Reading a nanobody interface on a pantoate--beta-alanine ligase-like protein

The binder covers a surface made mostly of beta strands, where acidic and basic side chains lie among aromatic and aliphatic ones. The target is a pantoate--beta-alanine ligase-like protein from flowering plants (Mesangiospermae), possibly a single domain of it. All structures and binding changes here come from computation, not experiment.

Target: MSLPINKSLSIAKFAVQTGQVSCKELINSVMQEISESGGKIDYAEIEDQESLEAVEEIKKPIVFCIAAWFGKVRLIDDIEISV

Starting nanobody: QVQLAETGGGLVQPGGARTLSCAASESVSSFHFIGWYRQAPGKPRELVAEIRRSGKIVYGDSLKGRFTISRDNAANTVNLQMNNLAPEDTALYYCNAVLRRGGHMQEYWGQGTQVTVSS

This is the structural model for those sequences.
Amino acid sequence: MSLPINKSLSIAKFAVQTGQVSCKELINSVMQEISESGGKIDYAEIEDQESLEAVEEIKKPIVFCIAAWFGKVRLIDDIEISV
Amino acid sequence: QVQLAETGGGLVQPGGARTLSCAASESVSSFHFIGWYRQAPGKPRELVAEIRRSGKIVYGDSLKGRFTISRDNAANTVNLQMNNLAPEDTALYYCNAVLRRGGHMQEYWGQGTQVTVSS
Repeated sequence: MSLPINKSLSIAKFAVQTGQVSCKELINSVMQEISESGGKIDYAEIEDQESLEAVEEIKKPIVFCIAAWFGKVRLIDDIEISV
Repeated sequence: QVQLAETGGGLVQPGGARTLSCAASESVSSFHFIGWYRQAPGKPRELVAEIRRSGKIVYGDSLKGRFTISRDNAANTVNLQMNNLAPEDTALYYCNAVLRRGGHMQEYWGQGTQVTVSS
């Protein structure tokens, strides 16, 4: 049951594919969407796929990971995004 | 396959202290999340404490100030120091970790160690 997280991550992937390169803007957008769906954000980070270090701009393949609490249940999902 | 093994449980008198240890088959510094949950009889499993890869620590709401989590890279363990234990702390304590593997985040659980605080 991670439909809200999966939906938000899929939208973020589309934004990258159409030109978004700012990790800060992607993270803020996904956090807002999940909060509006009733989730409490626990973790939201974009990392380089190879080094696993946080990045500010999307220049190489990344992983976007979200963890959020919906009541007492924590849901975790991620998506790989290539550029 | 990640393996997590808990030790340190047992019977404790009220007001006592105990340290739980979680040994992992992967480097404890590589997990996105690693920490402790607990489940008392008839209650849902709840977060006790968790360490993020960045070093950030998150504690469960009901546990402020009595429990401390730490990561020991040399021993490759994540430890939970529990102080001033009370009967309501009686529970099965689980090590939990999250690691990206096979292209996605995977969650792993230990088998748990029982802590019983006698009244």

Numbering runs sequentially along each chain, without an antibody scheme. Edits are always in the binder, and each variant is compared with the reference, the best design up to that point.

What does N96W do in CDR3?

Prediction: Binding is stronger. N96 only grazes target R74, whereas W96 packs against target I76, and binder L47 gains contact with target W69. Binder F33 loses its packing on target A67, R74 and I76, but the large indole's cover of a hydrophobic side chain seems to outweigh that. N96W enters the reference.

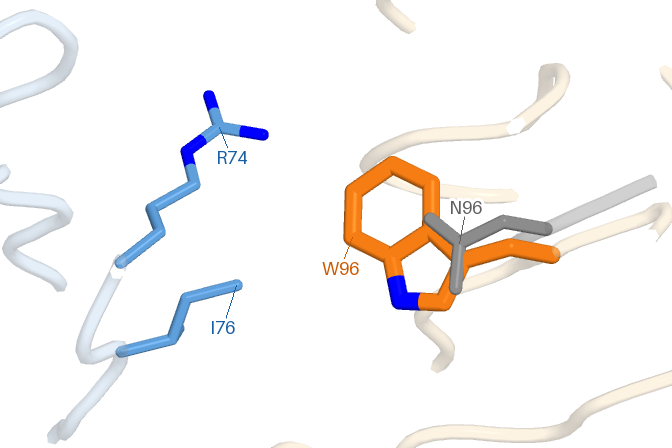
N96W near target R74 and I76, with the old side chain gray, the new one orange and target residues blue. The close-ups each come from a single predicted structure, whose polar contacts are dashed; the description keeps to bonds found in a majority of the models.

How does the CDR3 edit R100N fare?

Prediction: Binding is much weaker, and no reliable pose emerges. R100 packs on target V63 and E80 and forms salt bridges with D78 and E80. Asparagine is probably too short to replace these contacts.

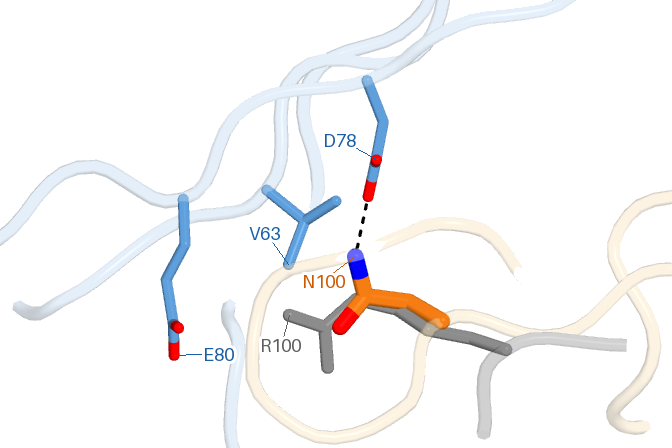
R100N with target V63, D78 and E80.

What about R100K at the same site?

Prediction: This variant also binds far more weakly, with no dependable placement. Lysine keeps the charge but lacks arginine's broad, flat end, which suggests that charge alone cannot hold the target's V63, D78 and E80 patch. R100 stays in the reference.

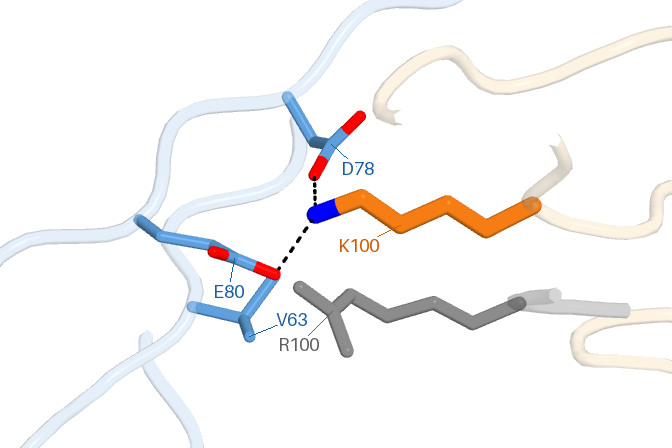
R100K with target V63, D78 and E80.

What follows from E50D in CDR2?

Prediction: Binding weakens. Both acids form a salt bridge with target R74, and binder L47 now packs on that arginine, but binder R52 loses its hydrogen bond to the backbone of target D42. The shorter acid may shift this cluster of charges. The edit is dropped.

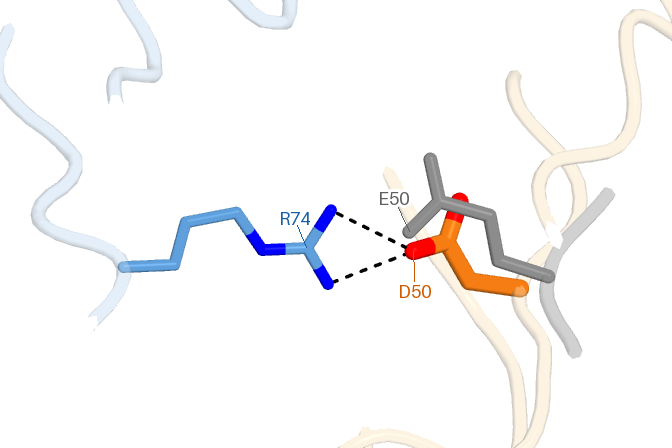
E50D beside target R74.

How does G103R in CDR3 affect binding?

Prediction: It becomes much weaker. G103 lies at the fringe of target D78 and E80, where a positive charge might seem welcome, yet the variant has no credible pose. The loop may need glycine's small size or backbone freedom, so G103 remains.

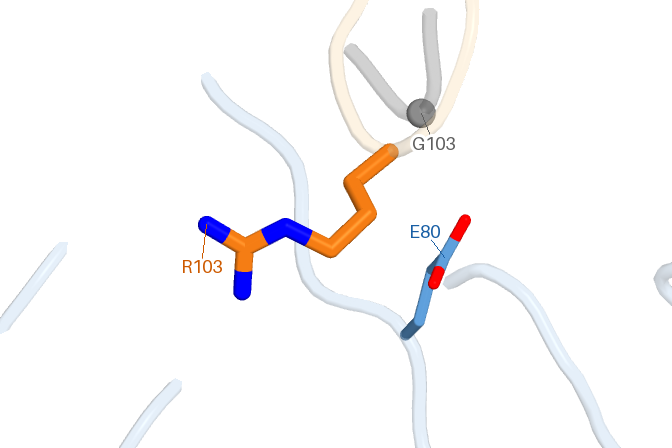
G103R near target E80, with the variant laid onto the earlier design's pose.

What happens with E107Y, further along CDR3?

Prediction: The variant is a far weaker binder and cannot be placed with confidence. E107 makes only glancing contact with target I76, so its contacts do not explain the loss. The glutamate is retained.

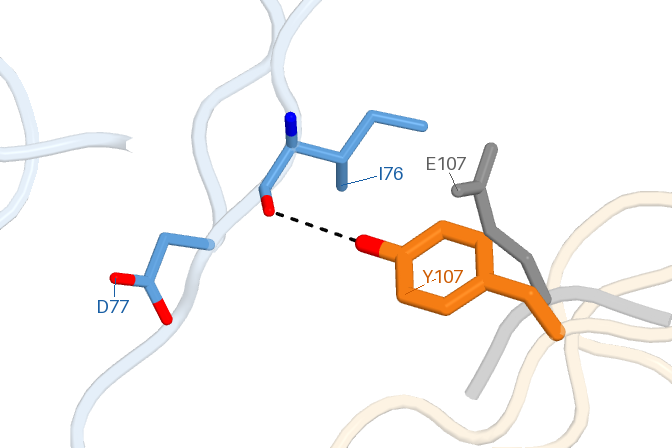
E107Y near target I76 and D77.

What is the effect of I57E in CDR2?

Prediction: Binding is essentially unchanged. Neither isoleucine nor glutamate makes lasting contact with the target, which probably explains why so different a side chain is tolerated. The reference keeps I57.

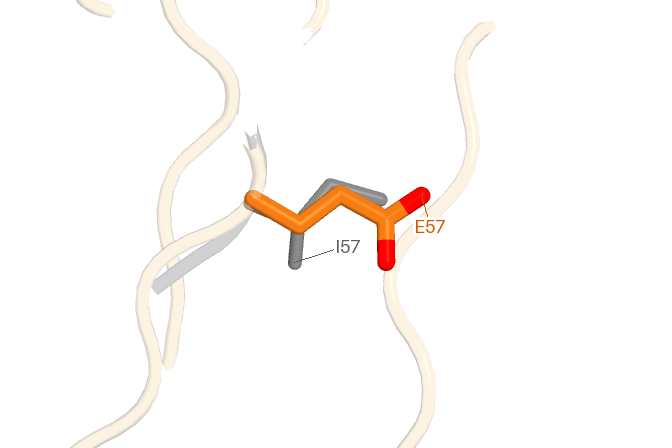
I57E, with no target residue close enough to be drawn.

How does F33Y in CDR1 turn out?

Prediction: Binding is far weaker, with no trustworthy pose. In the reference, F33 packs on target Y43. Tyrosine adds just a hydroxyl, which may lack room or a hydrogen-bonding partner here. The edit is set aside.

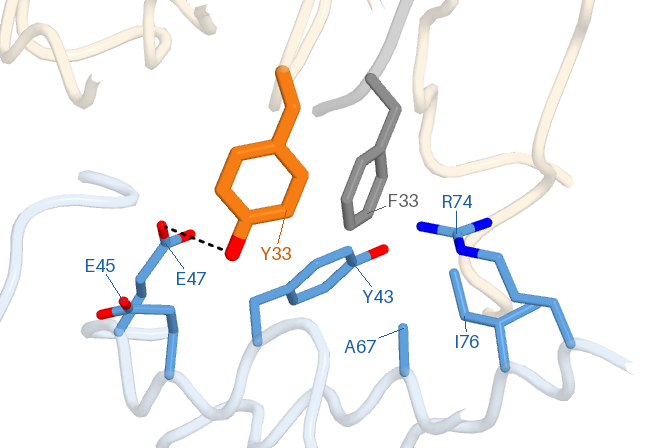
F33Y among target Y43, E45, E47, A67, R74 and I76.

What does the neighbouring edit H32L do?

Prediction: It strengthens binding. H32 hydrogen-bonds to target E47, while L32 gives up that bond and packs on target Y43. Binder F33 also regains its packing on target A67 and I76. Continuous nonpolar contact across these strands appears to be worth more than the lost polar bond. H32L joins N96W in the reference.

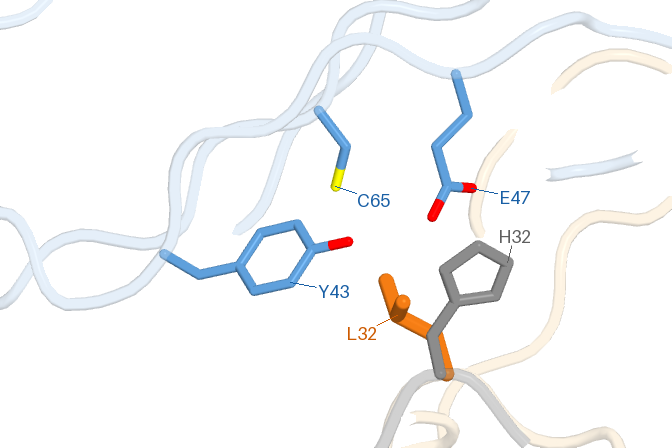
H32L with target Y43, E47 and C65.

What comes of M105Y in CDR3?

Prediction: The variant binds more strongly. Like methionine, Y105 packs on target C65 and D78 and keeps a backbone hydrogen bond to D78. It adds a hydrogen bond to target E47, a likely source of the gain.

Binder R100 rearranges too, losing its packing on target V63 and E80 and its salt bridge with D78, while gaining a hydrogen bond to the backbone of target Q49. M105Y is carried forward.

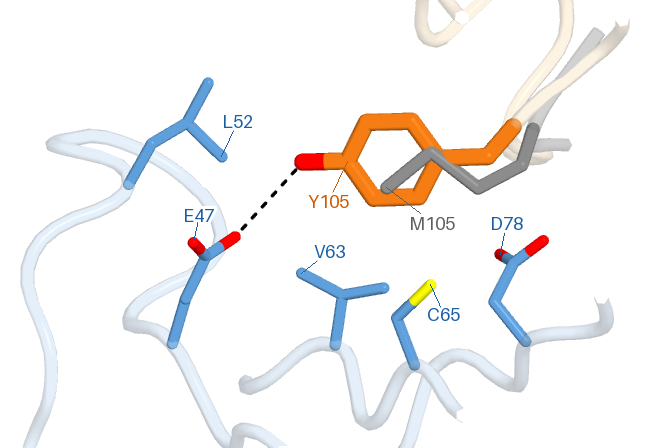
M105Y among target E47, L52, V63, C65 and D78.

How does F33V in CDR1 compare?

Prediction: Binding is much weaker, and the pose is uncertain. F33 now spans target Y43, A67 and I76, and valine is probably too small to do so. Together with F33Y, this suggests a site that needs both the ring's bulk and its nonpolar edge. F33 stays.

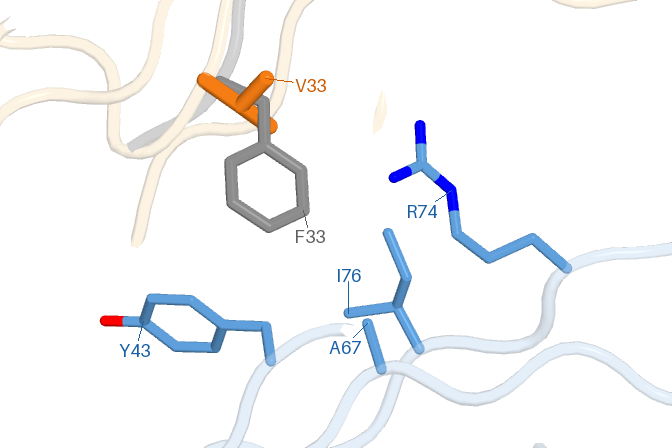
F33V near target Y43, A67, R74 and I76, with the variant laid onto the earlier design's pose.

What does H104L do in CDR3?

Prediction: Weaker binding results. H104 only brushes target D78, whereas L104 packs against it, and binder E50 no longer sits close to the like-charged target D42. Although these changes look helpful, leucine may be a poor neighbour for a carboxylate that histidine could hydrogen-bond to. H104 is kept.

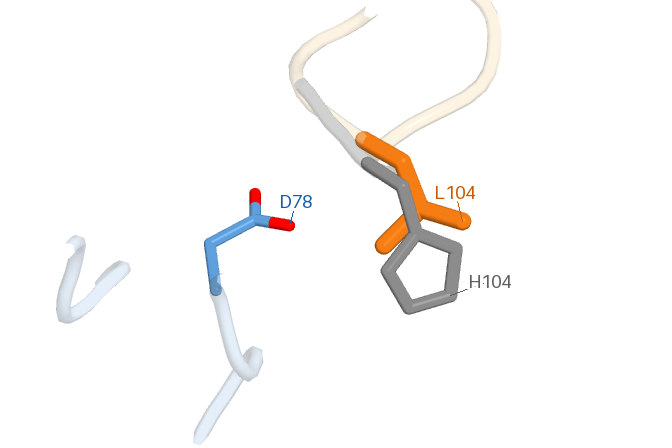
H104L beside target D78.

What is the outcome of L32K in CDR1?

Prediction: Binding is far weaker. K32 still packs on target Y43 and adds a hydrogen bond to it, packing on C65 and a salt bridge with E47. Elsewhere, however, binder F33 leaves target A67, binder R52 loses its bond to the target D42 backbone, and binder R53 leaves target L52.

Accommodating a charge here may disturb the surrounding interface, so a residue's own contacts can be misleading. L32 remains.

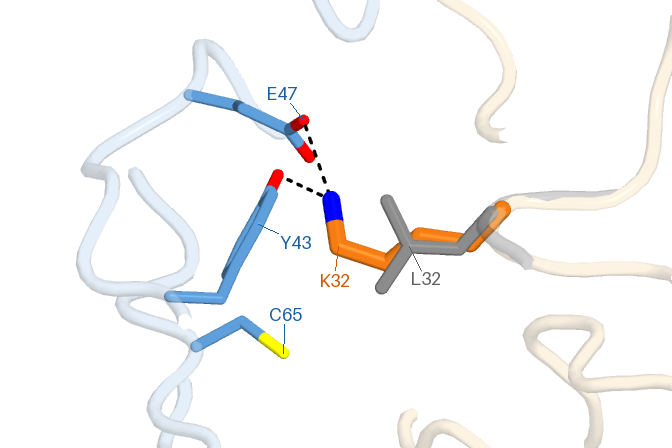
L32K with target Y43, E47 and C65.

How does R100Y in CDR3 fare?

Prediction: Binding is stronger. R100 has a salt bridge with target E80 and a hydrogen bond to the Q49 backbone. Y100 instead packs on target L52 and V63 and hydrogen-bonds to E80, while binder R52 loses its packing on target Y43.

Tyrosine and arginine both offer a long, flat side chain with a polar end, which may be what asparagine and lysine lack, though those two are tried before Y105 is present. R100Y enters the reference.

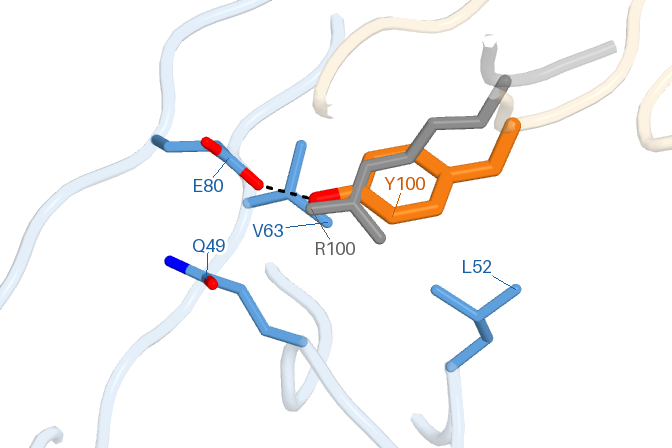
R100Y with target Q49, L52, V63 and E80.

What happens with L32N in CDR1?

Prediction: The variant binds more weakly. N32 loses leucine's packing on target Y43 and barely reaches E47, while binder F33 slips off target A67 and I76. New contacts from binder R52 to target Y43 and from binder R53 to the target L52 backbone apparently cannot compensate, nor can relief of the repulsion between binder E50 and target D42. Like histidine and lysine, asparagine seems too polar here, and L32 stays.

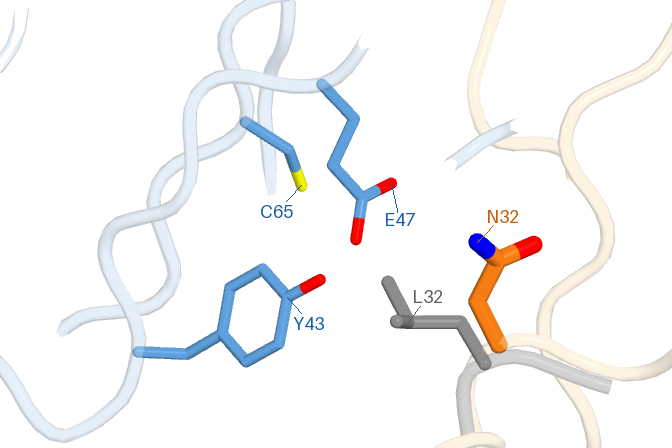
L32N with target Y43, E47 and C65.

What does E50D do in the present reference?

Prediction: Binding stays about the same. D50 keeps the salt bridge with target R74 and avoids the nearby negative charge of target D42, and binder L47 again packs on R74. This time binder R52 keeps its bond to the D42 backbone, which may explain why the earlier penalty disappears. The reference retains E50.

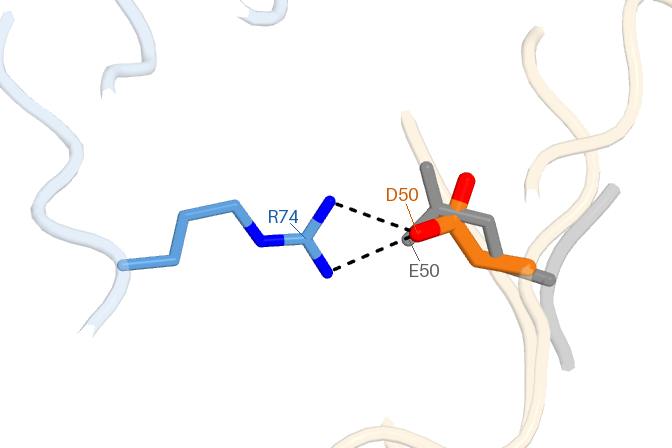
E50D beside target R74.

The best design overall is H32L+N96W+R100Y+M105Y. Its predicted binding is much stronger than that of the starting nanobody, and its interface is modelled with confidence.

Final nanobody: QVQLAETGGGLVQPGGARTLSCAASESVSSFLFIGWYRQAPGKPRELVAEIRRSGKIVYGDSLKGRFTISRDNAANTVNLQMNNLAPEDTALYYCWAVLYRGGHYQEYWGQGTQVTVSS

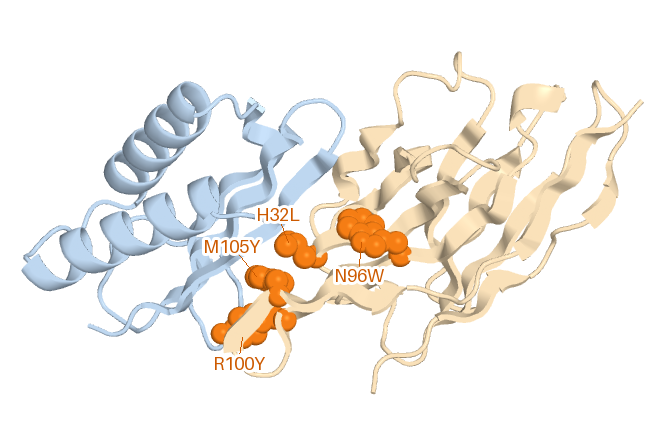
The final complex, with the target pale blue, the binder pale orange and the side chains that differ from the start as orange spheres.

On this target, the predictions favor a nonpolar core of binder L32, F33 and W96 over target Y43, A67 and I76. They also favor tyrosines at binder 100 and 105, whose rings cover target L52, V63 and C65 while they hydrogen-bond to E80 and E47. Target D78 is held by the backbone of binder 105 and a hydrogen bond from binder H104.

Charged pairs complete the modelled interface. An acid at binder 50 meets target R74, and binder R52 and R53, neither of them varied, meet target D42 and E47. Binder 57 tolerates glutamate without gain.

The predictions argue against polar or charged residues at binder 32, tyrosine or valine at 33, asparagine or lysine at 100, arginine at 103, leucine at 104 and tyrosine at 107. They favor side chains that add packing while leaving the interface as a whole well seated, over charges that merely complement a nearby acid.